# Designing a minibinder against nuclear receptor 2C2-associated protein

A protein surface built largely from loops poses a chemical problem: greasy side chains lie among charges and exposed backbone. A binder must cover the former while replacing the hydrogen bonds that polar groups make with water. Here a 64-residue minibinder faces such a site on nuclear receptor 2C2-associated protein.

Target sequence: MTQSLVCPDTVSRVSSVLNRNSRQFGKKHLFDQDEETCWNSDQGPSQWVSLEFPQCVQITQLQVQFQGGFSSRHSCLEGSRGGEALSKIVDFYPEDTNALQTFSIPTMEVDRLKLTFEDTTDFFGRVVIYHLRVLGEKAG

Starting binder: EKKRRFLFNILFEFENEDGDYDYYYYKFYFEYDEETGELDGTFSVTYIDSDGDEQYSINYRQRR

Computed backbone of the complex, before any changes:
Amino acid sequence: MTQSLVCPDTVSRVSSVLNRNSRQFGKKHLFDQDEETCWNSDQGPSQWVSLEFPQCVQITQLQVQFQGGFSSRHSCLEGSRGGEALSKIVDFYPEDTNALQTFSIPTMEVDRLKLTFEDTTDFFGRVVIYHLRVLGEKAG
Amino acid sequence: EKKRRFLFNILFEFENEDGDYDYYYYKFYFEYDEETGELDGTFSVTYIDSDGDEQYSINYRQRR
Repeated sequence: MTQSLVCPDTVSRVSSVLNRNSRQFGKKHLFDQDEETCWNSDQGPSQWVSLEFPQCVQITQLQVQFQGGFSSRHSCLEGSRGGEALSKIVDFYPEDTNALQTFSIPTMEVDRLKLTFEDTTDFFGRVVIYHLRVLGEKAG
Repeated sequence: EKKRRFLFNILFEFENEDGDYDYYYYKFYFEYDEETGELDGTFSVTYIDSDGDEQYSINYRQRR
């Protein structure tokens, strides 16, 4: 059964945080299910989120909710397992809306993921994300 | 699609005394559901100095 794969033992990192204010704008807000909190990146030509799972997982779906006007028009998902270098899984192309957007991805077993957000809709290259959900099955 | 979407951006540039620019960046984003009358909107104001350091930002989201 498809389920959320991010858990308390998942290690997450982000490219940047607005004004280095992690309490207000930090990465934890990607996964806290709070409708009022979000990760706000700082400026830059691209932004990214990386995840390291405590065990291998099989990903099948991503869900991303941007703040309209701070979206990515071209995003890339990469993954790896067993300490191997990251390799591309898929490109996806979000719309610039407030809606929670769902992207089907090829089933792949990984213990590490990186999402890179390029071609942003913000003049300074910032992204703002309320929710990032990684869905699939834990590898058994 | 029964929703209308509105995006409005205003960028103000101010030349500082070193000949570089500071910015105020205003962004309004709204989705309006014509069938229910519901409005889902966001408002953002960002000040960015010439070194690229942000000194102030507000994000505001209203309505379901």

Every structure and binding outcome here is computed, not measured. Each round makes replacements in the template, the best binder so far. The first template has no reliably modelled position on the target.

## Round 1: G52Y and N59T

Problem: Do G52Y and N59T weaken the interaction with the target?

Solution: Yes, they are predicted to weaken it. The binder trades a flexible loop glycine for bulky tyrosine, and a strand 4 asparagine for threonine. Neither version docks convincingly, so contacts cannot explain the decline. The template stays.

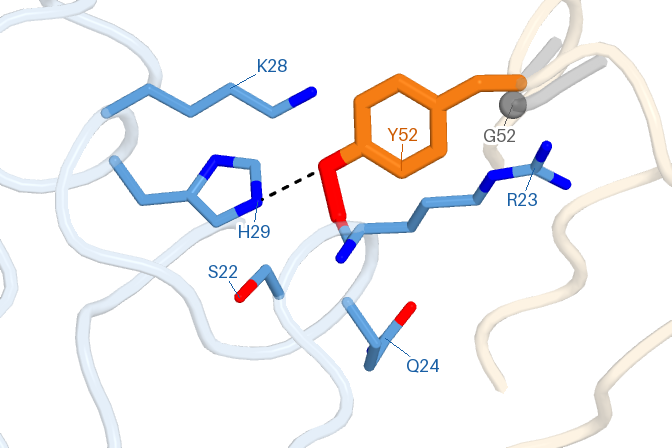
G52Y, with the old binder overlaid on the new pose, shows the old residue in gray, the new in orange, and target Ser22, Arg23, Gln24, Lys28 and His29 in blue. Throughout, dashed lines are the polar contacts of just the one model drawn; the description keeps to bonds found in a majority of the models.

## Round 2: Y25R and R64I

Problem: Which direction does binding move with Y25R and R64I?

Solution: Downward, by prediction. An aromatic ring on binder strand 2 gives way to a positive charge, and the last residue turns hydrophobic. Without a dependable pose the cause is unclear. Both are dropped.

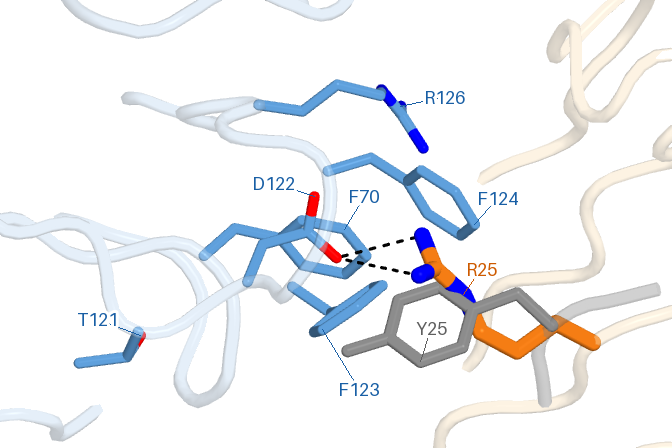
Y25R appears with target Phe70, Asp122, Phe123 and Phe124.

## Round 3: S44T and I48V

Problem: Could S44T and I48V weaken the interaction?

Solution: Unlikely; it is expected to stay similar. Binder strand 3 gains a methyl group at one position and loses one at another. Placement remains uncertain, and the template is unchanged.

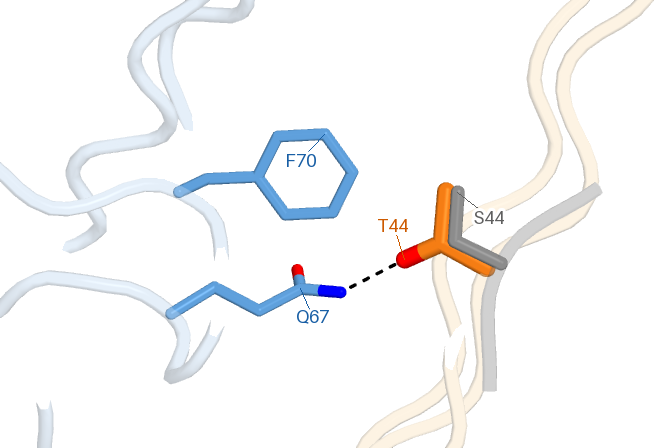
S44T appears with target Gln67 and Phe70.

## Round 4: D53R and E54I

Problem: Would the D53R, E54I variant be preferred over the template?

Solution: Yes, it is predicted to bind far better, and becomes the template. A well-defined pose emerges. In the binder's loop, Ile54 rests against target Gln43, Phe124 and Arg126, and its backbone hydrogen-bonds to Gln43, which binder Arg53 only grazes. Shedding negative charge while adding hydrophobic surface plausibly helps, though neither replacement is tested alone.

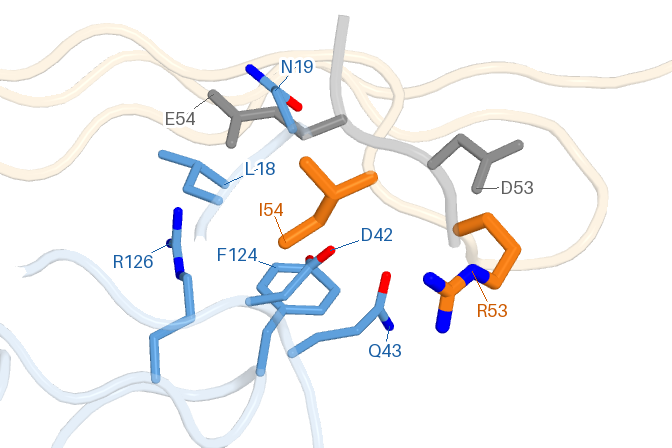
E54I and D53R appear with target Leu18, Gln43, Phe124 and Arg126.

## Round 5: L7V, E31F, D40G and R61K

Problem: Do L7V, E31F, D40G and R61K weaken the interaction?

Solution: Yes, predicted binding falls sharply, and the pose becomes unreliable. In the template, which is kept, Glu31 hydrogen-bonds to target Thr97 and the Asn98 backbone, and Asp40 to target Asn98. Binder Arg61 lies against target Tyr130, while binder Leu7 brushes target Gly69. Losing the carboxylates is a likely cause, since phenylalanine and glycine have no side-chain groups to take over those bonds.

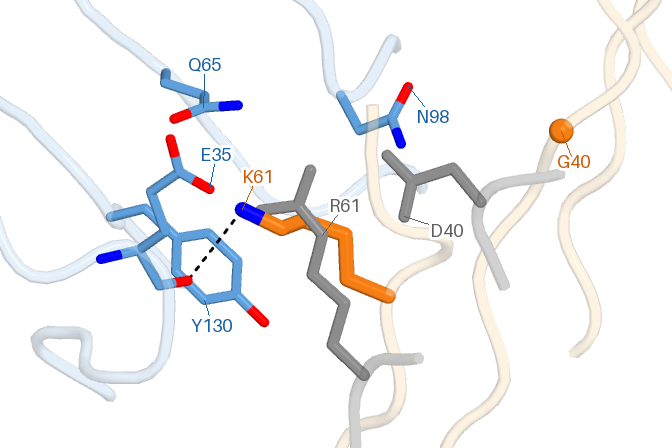
R61K and D40G appear with target Glu35, Gln65, Asn98 and Tyr130.

## Round 6: S44T and I48V

Problem: Which direction does binding move with S44T and I48V on the current template?

Solution: Upward in the model, and both are kept. Binder positions 44 and 48 still meet target Phe70 and Phe124, respectively. Elsewhere, binder Arg63 gains a salt bridge to target Glu36, and binder Asn59 loses its hydrogen bond to target Asn40. Threonine's preference for strands may help. The same pair is neutral in round 3, suggesting that fine adjustments need a settled interface.

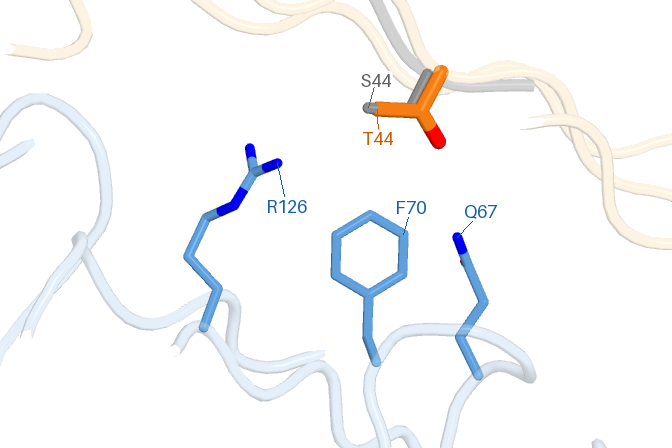
S44T appears with target Gln67, Phe70 and Arg126.

## Round 7: K27H and R63E

Problem: Could K27H and R63E weaken the interaction?

Solution: Yes, a large loss is predicted, so the template stays. On binder strand 2, histidine still touches target Gly69 and Phe70, but lacks lysine's salt bridge to target Asp122 and hydrogen bond to the Gly69 backbone. On strand 4, Glu63 gives up arginine's bridges to target Glu35 and Glu36. Binder Glu31 and Asn59 also lose hydrogen bonds. These acidic patches appear to need positive partners.

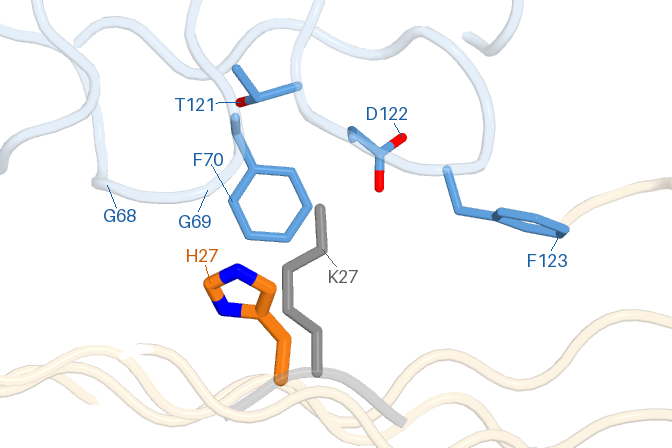
K27H appears with target Gly69, Phe70 and Asp122.

## Round 8: K27R, E31D, D40S and R63K

Problem: Would the K27R, E31D, D40S, R63K variant be preferred over the template?

Solution: No, the template is predicted to bind far better and remains. Its contacts from these positions to target Asp122, Thr97, Asn98, Glu35 and Glu36 give way to an uncertain pose. Only D40S alters charge, so geometry may matter too: aspartate is shorter than glutamate, and lysine and arginine have differently shaped tips.

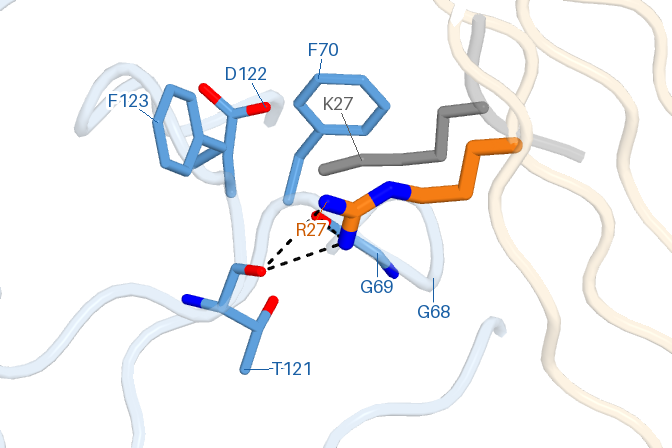
K27R appears with target Gly69, Phe70 and Asp122.

## Round 9: E13I and S57H

Problem: Do E13I and S57H weaken the interaction?

Solution: Yes, modelled binding weakens, and the pair is dropped. On binder strand 4, His57 preserves serine's contact with target Leu18 and hydrogen bond to Arg126, and also reaches target Phe70. Binder position 13, on strand 1, has no lasting target contact either way. The contacts do not explain the loss.

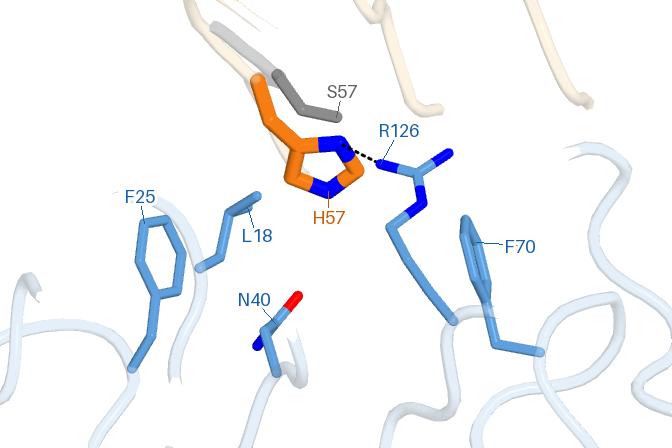
S57H appears with target Leu18, Phe70 and Arg126.

## Round 10: T44W and I54L

Problem: Which direction does binding move with T44W and I54L?

Solution: Downward, as computed, so the template stands. Binder Leu54 keeps isoleucine's partners, while Trp44 spreads beyond target Phe70 to Asn40, Gln67 and Val128. Although other contacts form too, binder Arg5, Tyr29 and Glu31 lose polar links to target Glu95, Asp96 and Thr97, respectively. The large ring may nudge the binder away from that loop.

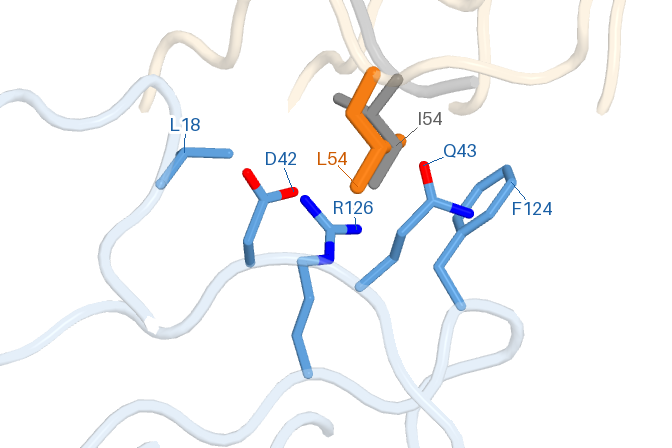
I54L appears with target Gln43, Phe124 and Arg126.

## Round 11: R53K and S57E

Problem: Could R53K and S57E weaken the interaction?

Solution: Yes, weakening is expected, and neither is kept. Binder Glu57 forms a salt bridge with target Arg126, where serine offers a hydrogen bond, and also bonds to target Asn40. Binder Lys53 only skims target Gln43, against which arginine rests. Looser packing, or the cost of stripping water from glutamate, may outweigh the new bonds.

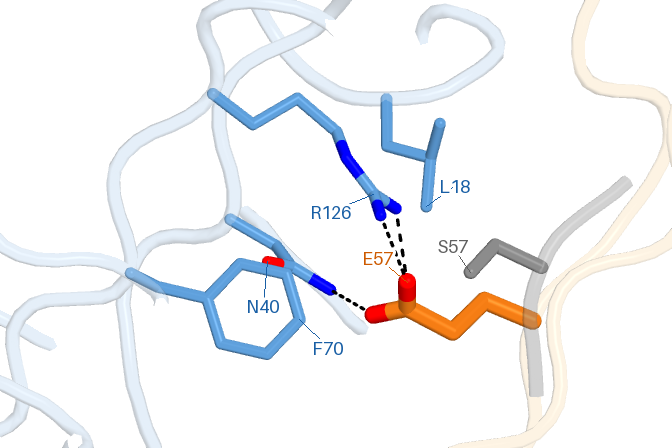
S57E appears with target Leu18, Asn40 and Arg126.

## Round 12: E31N and T46Y

Problem: Would the E31N, T46Y variant be preferred over the template?

Solution: No, the template has far better predicted binding and stays. The variant has no trustworthy pose. On binder strand 3, Thr46 touches target Phe124 and hydrogen-bonds to Arg126, in a space where tyrosine may not fit. Binder Asn31, shorter than glutamate and neutral, may also fail to hold target Thr97 and Asn98.

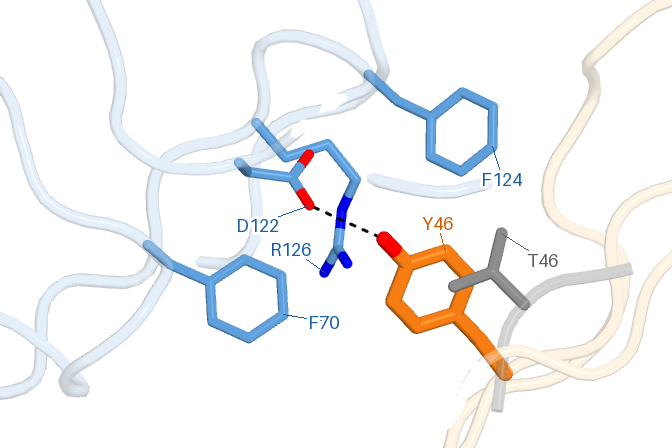
T46Y appears with target Phe70, Phe124 and Arg126.

## Round 13: F12Y and F43L

Problem: Do F12Y and F43L weaken the interaction?

Solution: No, the predicted interaction tightens, and both join the template. These binder positions, on strands 1 and 3, make no persistent target contact before or after. An effect on the binder's own fold is possible, but the contacts offer no explanation.

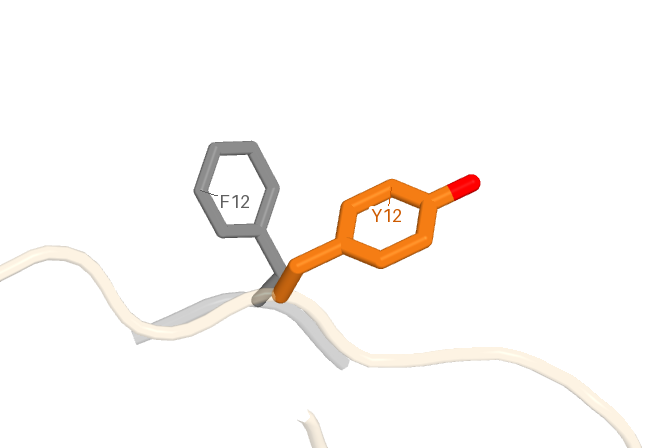
F12Y appears with no target residue near enough to draw.

## Round 14: R5T and V48N

Problem: Which direction does binding move with R5T and V48N?

Solution: Steeply downward in the prediction, so both are discarded. On binder strand 1, Thr5 loses arginine's salt bridge to target Glu95. Binder Asn48 still meets target Phe124, but a polar amide probably suits that ring less than valine does. Hydrogen bonds to target Thr97, Arg126 and Tyr130 also vanish, despite some new packing elsewhere.

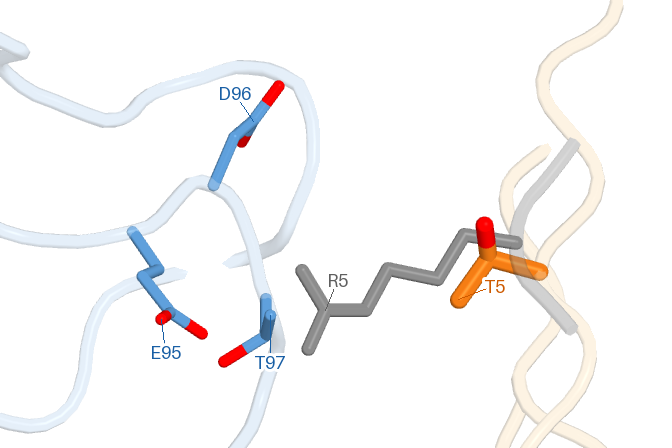
R5T appears with target Glu95, Asp96 and Thr97.

## Round 15: D40A and R53E

Problem: Could D40A and R53E weaken the interaction?

Solution: Yes, the model suggests they do, and the template is retained. Binder Ala40 cannot make aspartate's hydrogen bond to target Asn98, and bonds to target Asp96 and Tyr130 disappear too. Binder residue 53 hardly meets target Gln43 in either form. The lost bonds may be responsible, although the charge reversal could contribute.

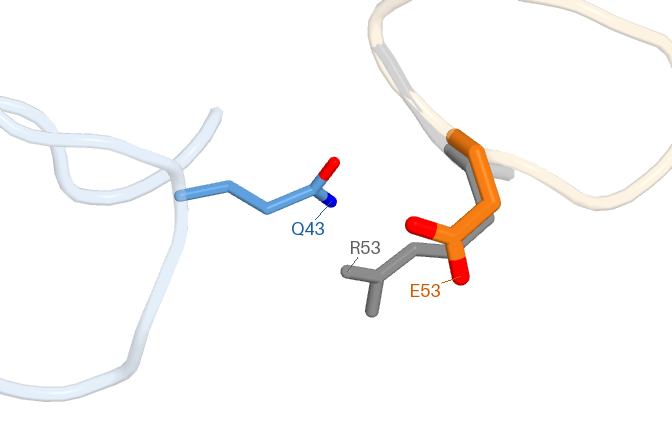
R53E appears with target Gln43.

## Round 16: Y23A and S57H

Problem: Would the Y23A, S57H variant be preferred over the template?

Solution: No; their predicted binding is about equal, so the template stays. Binder His57 keeps the hydrogen bond to target Arg126 and adds packing against Leu18 and Phe70. Binder position 23, on strand 2, has no stable target contact in either form. Removing its ring might offset a gain, or the added packing may matter little.

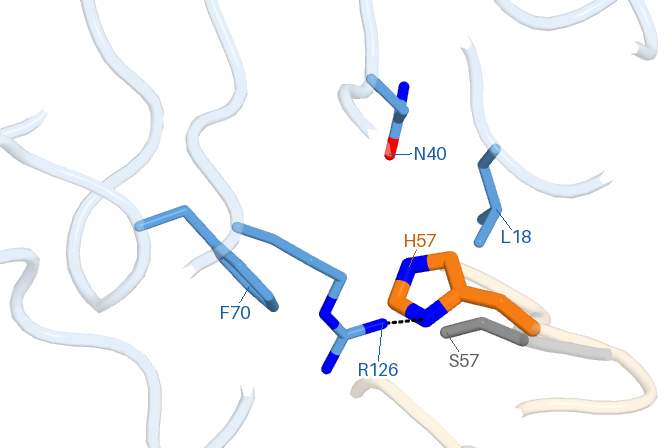
S57H appears with target Leu18, Asn40, Phe70 and Arg126.

## Round 17: F30S, G41S, Y56Q and S57H

Problem: Do F30S, G41S, Y56Q and S57H weaken the interaction?

Solution: No, the computed interaction tightens, and all are adopted. Binder strand positions 30 and 41 remain without regular target contact, and position 56 still just brushes target Asn19. Binder His57 again adds packing against target Leu18 and Phe70. Binder Ile54 also reaches Leu18, and binder Arg61 bonds to the backbone of target Glu35. Because S57H occurs in worse, similar and better variants, it cannot take the credit alone.

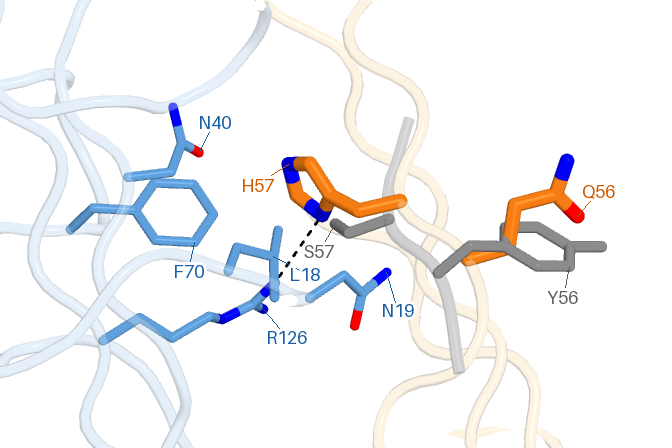
S57H and Y56Q appear with target Leu18, Asn19, Phe70 and Arg126.

## The resulting design

Round 17 gives the best design, with a confidently modelled interface and far better predicted binding than the start. It carries F12Y, F30S, G41S, F43L, S44T, I48V, D53R, E54I, Y56Q and S57H.

Final binder: EKKRRFLFNILYEFENEDGDYDYYYYKFYSEYDEETGELDSTLTVTYVDSDGRIQQHINYRQRR

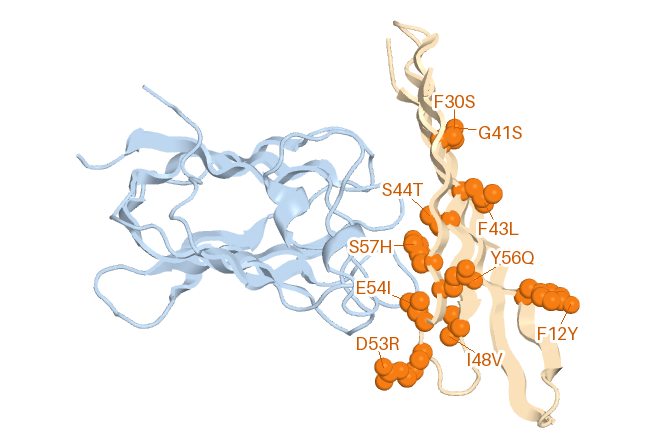
The final complex shows the target in pale blue and the binder in pale orange, with side chains that differ from the start as orange spheres.

## What this target wants from a binder

The predictions favor a sheet that covers the target's exposed rings and pairs with the surrounding polar groups. Since replacements come in groups, each position's preference is an inference.

For packing, they favor compact, branched side chains on binder strand 3: Thr44 against target Phe70, Val48 against target Phe124, and Thr46 hydrogen-bonded to target Arg126. Binder Tyr25 covers target Phe123 and Phe124. Hydrophobic Ile54 in the binder's loop fits among target Leu18, Gln43, Phe124 and Arg126, with serine or histidine at binder position 57 also bonding to Arg126.

For polar contacts, they favor positive binder residues opposite target acids: Arg5 with Glu95, Lys27 with Asp122, and Arg63 with Glu35 and Glu36. The binder's Tyr29 and acidic Glu31 and Asp40 hold the target loop from Asp96 to Asn98, while binder Arg61 engages target Tyr130.

The predictions disfavor variants that shorten, neutralize or reverse these charged anchors, put large rings at binder positions 44 or 46, or make position 48 polar. Extra contacts alone are no assurance of better predicted binding.